# Side-chain replacements in a minibinder against a DUF86 domain-containing protein

The target was a DUF86 domain-containing protein from unclassified Acidobacteriota.

Target sequence: MTATGIKEKVVAQRIAWIEEMVRAVAGLPLDSLERFVADPRNVAAADSYVRRALEALLDLGRHILAKGFGRAVSEYREVARQLLAAGVLAEDDARVMGEMAGYRNRLVHFYDEVTPPELYRICTERVSDVTAIVNALRLWIQHHPERVDRSL

Starting minibinder sequence: SPEDEEAIRRFYELADEVMDLEDPELIEVLRGIYKKNRDDPGAANAALAELMPLWRQDPELFVRAARAYLAQ

Predicted starting complex, target first:
């Protein structure tokens, strides 16, 4: 695979989507577990918002690798490792992104084993990690215009 | 319990290595191991841990061994 340049529009669209999902999580009744579980629609919405944010984050990472470095990566855990190897993410951010891939795997493949209290903890304690990784990727792209394709 | 929570965490850490392939058959096997041991996360983790050397050698060997385990 040959690097052809990170597509500025794709990055902007993915980031906007992730930020919309993060904001949707923040709009849920998260001030207590009791309020969160009182309406099963909160649990279903949180599950959907978190999954969508995580998949878009991992897809953004794949885009950067494919278009910025010519590296085709199909496996989500490998995305974080390859972003570290390419110098896009620092070690701590890559480790956190790998943990996000693990959460995506649980939500998608062990969906019936994720409990409302666990989902509540993800929403209240881990969603900020998603924002932090997005910001690290955005900053890296801003500092590497030579890797970006801005063609109209 | 704290022991059960740790066993569940370890199970998913191992399972992630396999789930990387996004292969429905591998997912089915992992879910089977977990569900066979629903009330004993330590047993679920131990079973998967015992199979992981086979995974690292040959995914097809892992599948055959896991299916034999599930048939018991």
């Amino acid at each position: 695979m040959t690097a052809t340049g990170i597509k500025e529009k794709v990055v902007a669209q993915r980031i906007a989507w992730i930020e919309e999902m993060v904001r949707a999580v923040a709009g849920l009744p998260l001030d207590s577990l009791e309020r969160f579980v009182a309406d099963p629609r909160n649990v279903a919405a949180a599950d959907s918002y978190v999954r969508r944010a995580l998949e878009a984050l991992l897809d953004l990472g794949r885009h950067i690798l494919a278009k910025g470095f010519g590296r085709a990566v199909s496996e989500y855990r490998e995305v974080a490792r390859q972003l570290l190897a390419a110098g896009v993410l620092a070690e701590d951010d890559a480790r956190v992104m790998g943990e996000m891939a693990g959460y995506r795997n649980r939500l998608v493949h062990f969906y019936d084993e994720v409990t409302p209290p666990e989902l509540y903890r993800i929403c209240t304690e881990r969603v900020s990690d998603v924002t932090a990784i997005v910001n690290a990727l955005r900053l890296w792209i801003q500092h590497h215009p030579e890797r970006v394709d801005r063609s109209l | 319990s704290p022991e059960d929570e740790e066993a569940i965490r370890r199970f998913y850490e191992l399972a992630d290595e396999v789930m990387d392939l996004e292969d429905p058959e591998l997912i089915e096997v992992l879910r089977g191991i977990y569900k066979k041991n629903r009330d004993d996360p330590g047993a679920a983790n131990a079973a998967l841990a015992e199979l992981m050397p086979l995974w690292r050698q040959d995914p097809e060997l892992f599948v055959r061994a896991a299916r034999a385990y599930l048939a018991q």

All structures and outcomes described here were computed, and none has been tested in the laboratory.

Trial 1. Replacing binder Glu22 with Asn and Arg31 with Val gave a variant that was predicted to bind far worse than the starting design. Glu22, in a loop, had formed a salt bridge with target Arg104 and a hydrogen bond with target His109. Arg31, in helix 2, had hydrogen-bonded to the backbone of that histidine, packed against target Phe110 and paired with target Asp112. The variant could not be placed reliably, plausibly because both charged partners were gone. The starting design remained the template, the best design so far and the basis for further replacements.

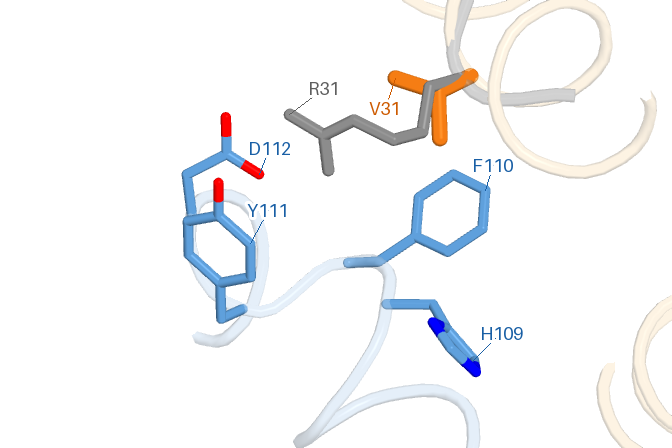
Arg31 to Val near target His109, Phe110 and Asp112, with the variant laid onto the earlier pose (old side chain gray, new one orange, target residues blue). Only one of the repeated predictions is pictured each time, with dashes for its possible hydrogen bonds; the description keeps to bonds found in a majority of the models.

Trial 2. With Asp16 changed to Asn and Leu21 to Arg, both in binder helix 1, the design outperformed the template in silico by a wide margin. Asn16 lay against target Arg77 and hydrogen-bonded to target Asn105, as Asp16 had. Arg21, like the leucine, only grazed target Glu75. The pair made the binder less negative, which may have suited the neighbourhood of that glutamate, but the contacts did not single out either replacement. Both were carried forward.

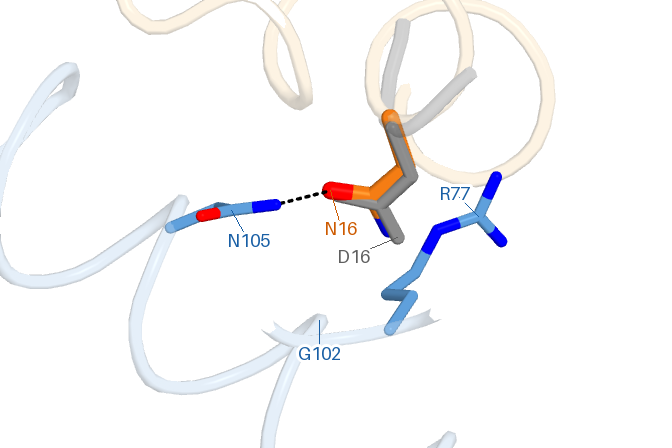
Asp16 to Asn, with target Arg77, Gly102 and Asn105.

Trial 3. Met19 to Leu in binder helix 1, together with Glu22 to Asp, was far inferior by the score. Leu19 retained the methionine's packing against target Asn105, His109 and Phe110. Asp22, however, lost the salt bridge to target Arg104 and the hydrogen bond to His109, and binder Leu30 lost contact with Phe110. A carboxylate one methylene shorter probably could not reach its partners, although the branched leucine may also have disturbed the fit. Neither replacement was kept.

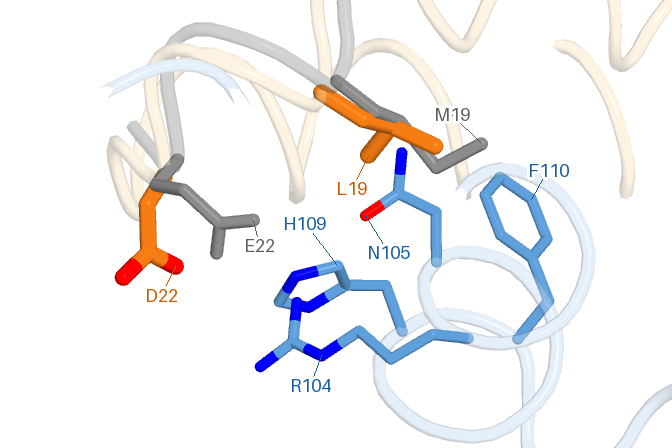
Met19 to Leu and Glu22 to Asp, with target Arg104, Asn105, His109 and Phe110.

Trial 4. Returning binder Asn16 to Asp while changing Arg21 to Tyr produced a design predicted to bind worse. Asp16 made the same contacts with target Arg77 and Asn105, and Tyr21 remained at the fringe of target Glu75. Binder Asp20 even gained a hydrogen bond to the Arg77 backbone and was no longer close to the like charge of Glu75. These contacts did not explain the decline, though the return to a more negative helix might have. The template was unchanged.

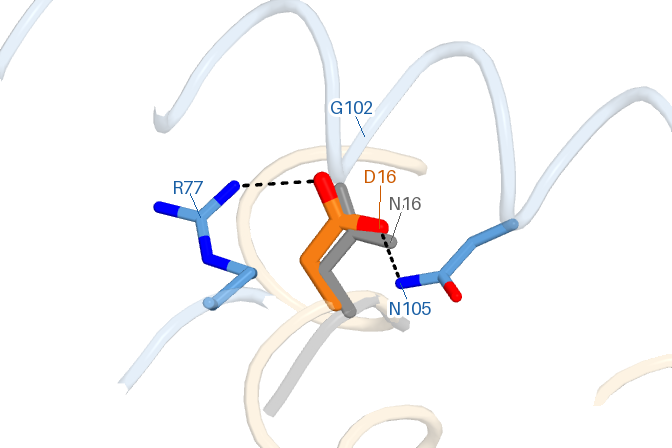
Asn16 to Asp, with target Arg77, Gly102 and Asn105.

Trial 5. The single replacement of binder Asn16 with Thr underperformed badly in silico. Threonine still touched target Arg77 and hydrogen-bonded to target Asn105, but binder Asp20, one helical turn away, lost its salt bridge to Arg77. The beta-branched side chain may have shifted the arginine or sat poorly in the helix. Asn16 was retained.

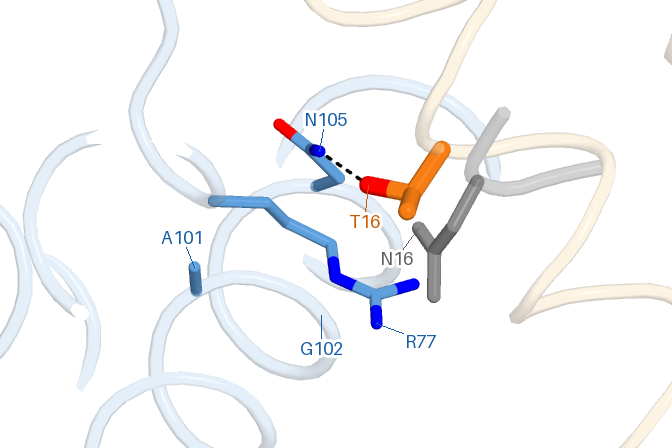
Asn16 to Thr, with target Arg77, Ala101, Gly102 and Asn105.

Trial 6. When binder Asn16 became Arg and Glu22 became Gln, predicted binding was much worse. No dependable complex was obtained. Arginine would have brought a long, positive side chain up to target Arg77, while glutamine lacked the charge with which Glu22 had paired with target Arg104. Either could have been responsible, and both were discarded.

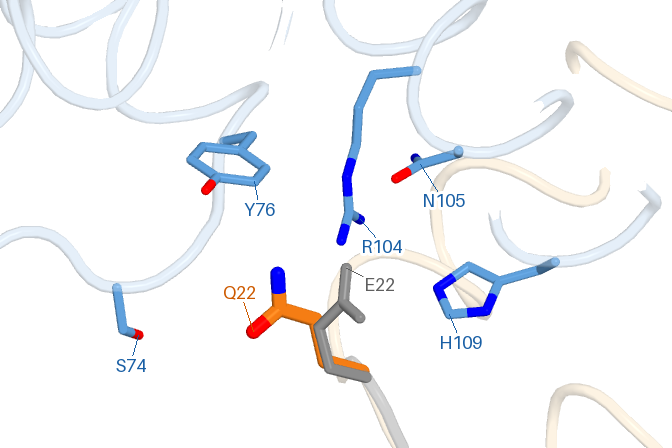
Glu22 to Gln near target Arg104, Asn105 and His109, with the variant laid onto the earlier pose.

Trial 7. Trp55 to Phe, in binder helix 3, was superior to the template by the score. Neither residue made a persistent contact with the target, so any effect was presumably indirect, perhaps through the way the smaller ring fitted among the binder's helices. Phe55 entered the template, in which Arg21 was now modelled in a salt bridge with target Glu75.

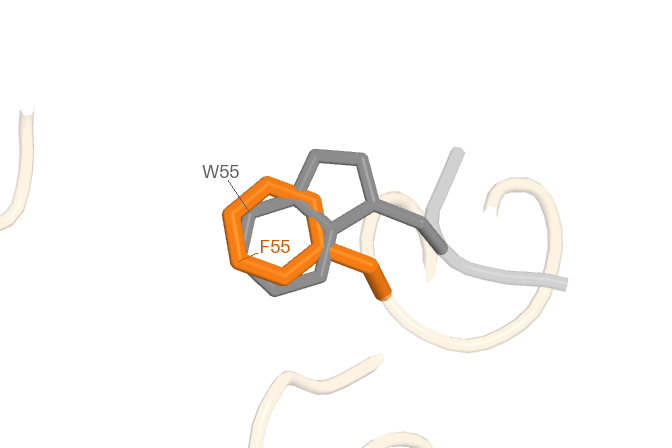
Trp55 to Phe, with no target residue near enough to be drawn.

Trial 8. A variant carrying Arg21 to Ile and, in binder helix 2, Ile27 to Lys was predicted to bind far worse. Its position on the target was uncertain. Isoleucine could not reproduce the salt bridge from Arg21 to target Glu75, and lysine put a charge where Ile27 had offered target His109 a nonpolar surface. The two effects could not be separated, and the template was kept.

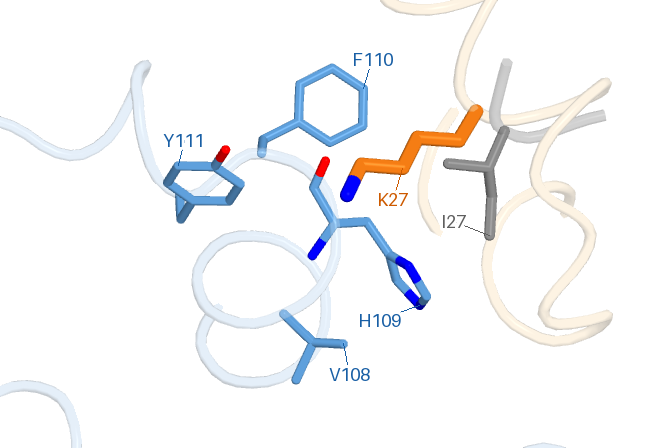
Ile27 to Lys, with target Val108, His109, Phe110 and Tyr111.

Trial 9. Binder Arg21 was replaced with Asn alone, and the design greatly underperformed the template in silico. The salt bridge with target Glu75 gave way to a marginal contact. Polarity alone thus seemed insufficient here, and the reach and positive charge of arginine probably mattered. This suggested that Arg21 had contributed to the gain in trial 2, and it stayed in place.

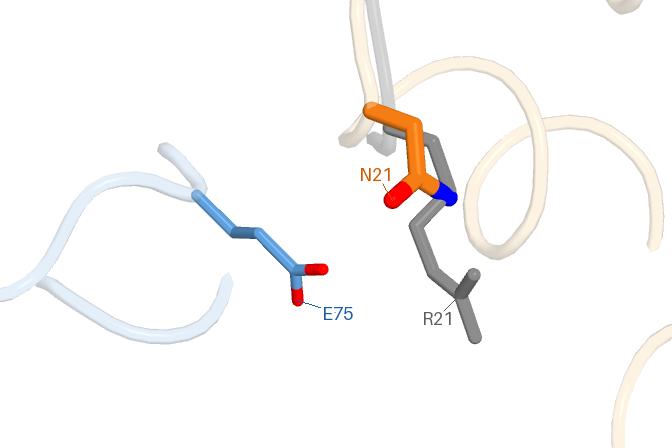
Arg21 to Asn, with target Glu75.

Trial 10. Met19 to His, combined with Leu30 to Val in binder helix 2, scored as markedly inferior. The variant had no well-defined binding mode. In the template, Met19 had lain against target Asn105, His109 and Phe110, and Leu30 had also touched Phe110. A rigid, polar imidazole and a shorter valine probably left that aromatic ring less well covered. Neither was adopted.

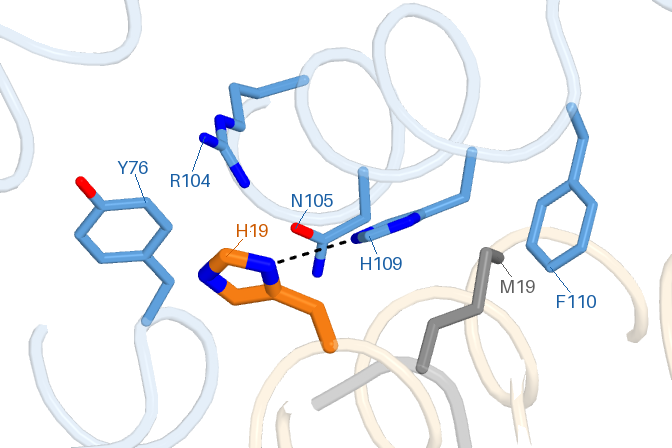
Met19 to His, with target Arg104, Asn105, His109 and Phe110.

Trial 11. Changing Glu17 to Ser and Asp20 to Lys in binder helix 1 made predicted binding far worse. Glu17 had only brushed target Arg77, whereas Asp20 had formed a salt bridge with it and a hydrogen bond with target Asn105, despite lying near the like charge of target Glu75. The variant could not be positioned with confidence. Reversing the charge beside Arg77 was the likelier cause, though it was not tested alone. Both acids were retained.

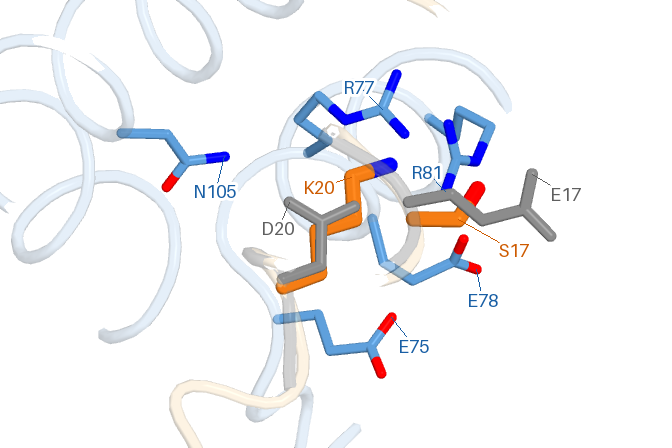
Asp20 to Lys and Glu17 to Ser near target Glu75, Arg77 and Asn105, with the variant laid onto the earlier pose.

Trial 12. The pairing of Asn16 to Tyr with Tyr34 to Leu, the latter in binder helix 2, underperformed heavily in silico. No reliable arrangement of the two chains emerged. A bulky ring may have crowded the space that Asn16 had occupied by target Arg77 and Asn105, and leucine lacked the broad face that Tyr34 had presented to target Phe110 and Glu113. The template stood.

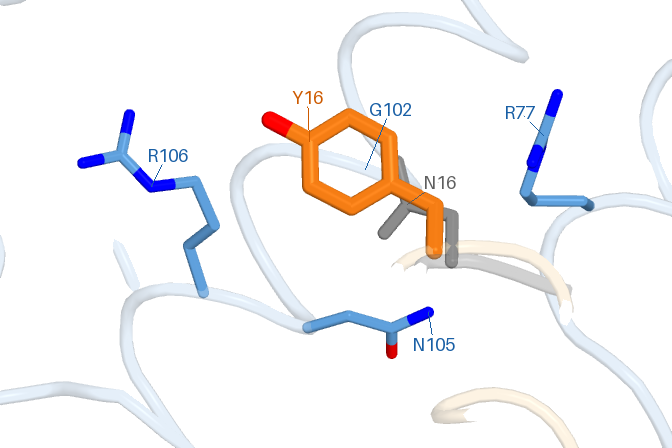
Asn16 to Tyr, with target Arg77, Gly102, Asn105 and Arg106.

Trial 13. With Glu28 to Arg in binder helix 2 and Asn45 to Tyr in helix 3, the design was predicted to bind better. Neither position touched the target consistently, before or after, so direct contacts offered no explanation. A less negative surface or altered packing within the binder may have helped. The two replacements joined the template together, their separate contributions unknown.

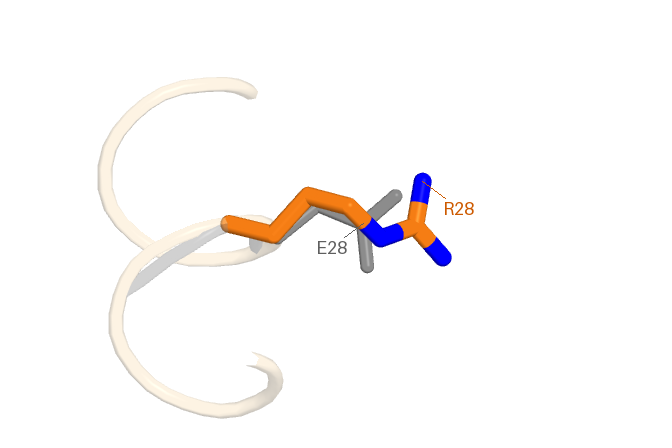
Glu28 to Arg, with no target residue near enough to be drawn.

Trial 14. Binder Met19 to His and Ile27 to Ser together proved far inferior by the score. The variant found no convincing placement. Both original side chains had packed against target His109, and Met19 against target Asn105 and Phe110 too, so the pair made a nonpolar patch polar. The outcome resembled trial 10, but His19 had a companion replacement each time and could not be blamed alone. The variant was set aside.

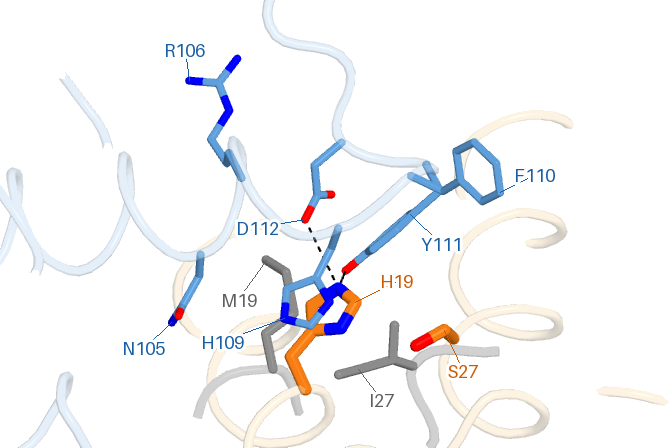
Met19 to His and Ile27 to Ser, with target Asn105, His109 and Phe110.

Trial 15. Replacing Tyr12 with Ala and Arg21 with His in binder helix 1 led to much worse predicted binding. The complex was poorly defined. Alanine removed the ring that had rested on target Arg106 and Phe110, and histidine, shorter than arginine and mostly neutral, was unlikely to sustain the salt bridge to target Glu75. Neither was carried forward.

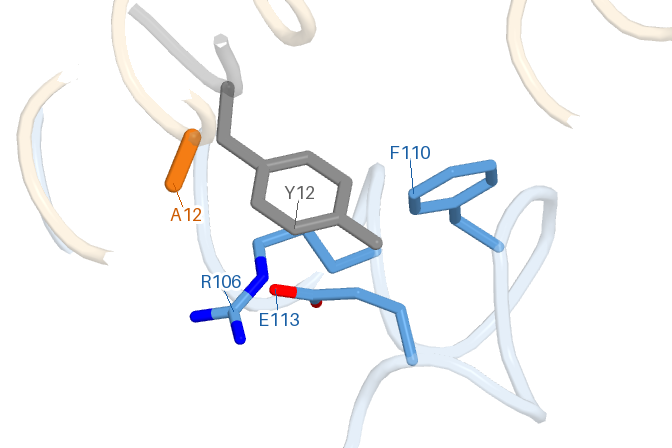
Tyr12 to Ala, with target Arg106, Phe110 and Glu113.

Trial 16. Binder Arg31 to Lys, made alone, strongly underperformed in silico. Lysine preserved the hydrogen bond to the target His109 backbone, the packing against target Phe110 and the salt bridge with target Asp112. However, binder Lys35, one turn along, lost its salt bridge to target Glu113. The flat guanidinium group may have organized this charged cluster better than an amine could, so Arg31 appeared to supply more than charge. It was kept.

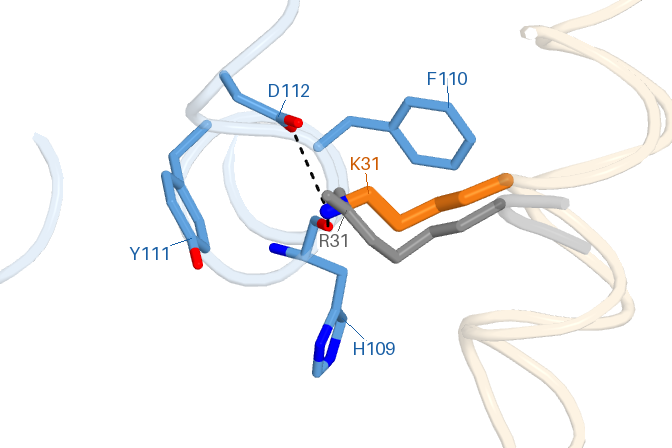
Arg31 to Lys, with target His109, Phe110, Tyr111 and Asp112.

Trial 17. On its own, binder Tyr12 to Leu was predicted to bind far worse. Leucine still contacted target Arg106 and Phe110, so no lost partner accounted for the drop. A broad aromatic ring probably fitted against the arginine and phenylalanine better than a smaller aliphatic group did. Tyr12 remained in the template.

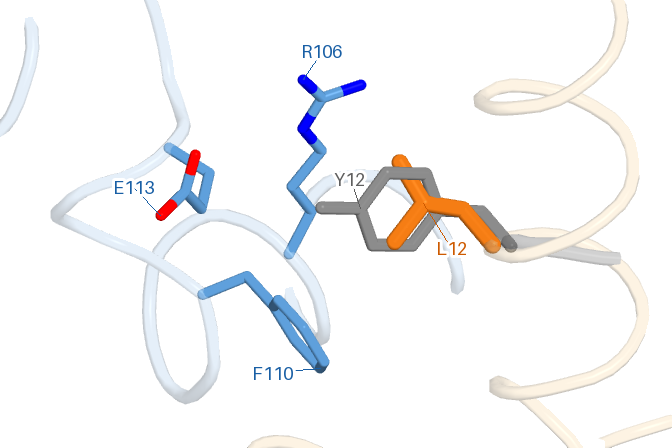
Tyr12 to Leu, with target Arg106, Phe110 and Glu113.

Trial 18. The binder bearing both Glu17 to Lys and Arg31 to Lys was substantially inferior by the score. Position 17 stayed in only glancing contact with target Arg77. As in trial 16, Lys31 kept the arginine's partners while binder Lys35 lost its salt bridge to target Glu113. Since Lys31 alone had caused a large decline, little could be concluded about Lys17. Both were dropped.

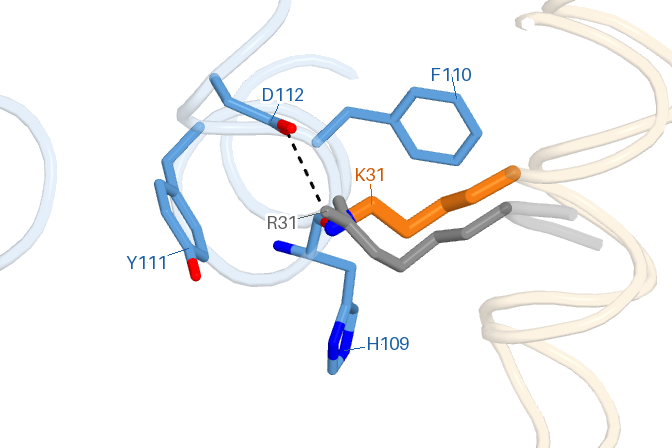
Arg31 to Lys, with target His109, Phe110, Tyr111 and Asp112.

Trial 19. Combining binder Tyr12 to Leu with Glu22 to Gln gave far worse predicted binding. The variant could not be reliably placed, although Leu12 alone had still allowed a defined complex. The further damage therefore pointed to Gln22, which matched the length of glutamate but could not form its salt bridge with target Arg104. The template was left as it was.

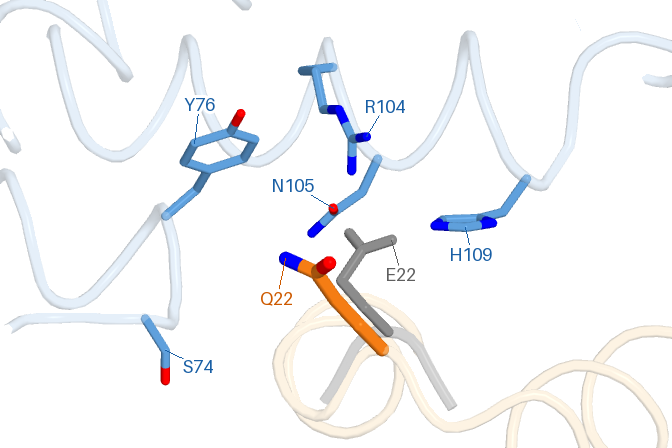
Glu22 to Gln, with target Arg104, Asn105 and His109.

The best design overall came from trial 13 and carried Asp16 to Asn, Leu21 to Arg, Glu28 to Arg, Asn45 to Tyr and Trp55 to Phe. It was predicted to bind far better than the starting design, with a confidently modelled interface.

Final minibinder sequence: SPEDEEAIRRFYELANEVMDREDPELIRVLRGIYKKNRDDPGAAYAALAELMPLFRQDPELFVRAARAYLAQ

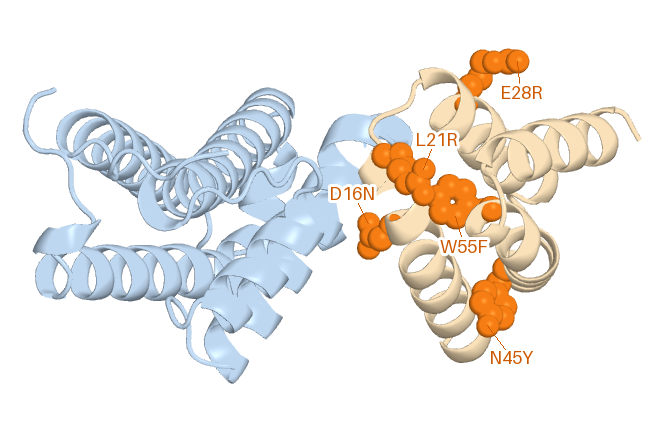
The final complex, with the target in pale blue, the binder in pale orange and side chains that differ from the start as orange spheres.

Overall, the predictions favored a nonpolar centre surrounded by well-matched polar groups. Binder Phe11, Tyr12, Met19, Leu30 and Tyr34 gathered around target Phe110, while Met19 and Ile27 met target His109. Around them, binder Asp20 paired with target Arg77, Arg21 with Glu75, Glu22 with Arg104, Arg31 with Asp112, Lys35 with Asp112 and Glu113, and Arg38 with Glu113.

Single replacements supported an aromatic ring at binder position 12, Asn over Thr at 16, and Arg at 21 and 31. Paired replacements suggested, less directly, keeping an acid at 20, a full-length Glu at 22 and hydrophobic side chains at 19, 27 and 30. The predictions disfavored polar or smaller residues in the centre, bulky residues at 16, positive charges facing target Arg77, and even conservative exchanges such as Arg31 to Lys. Positions away from the target also merited attention, since both Phe55 and the combination of Arg28 with Tyr45 improved predicted binding without any lasting contact of their own.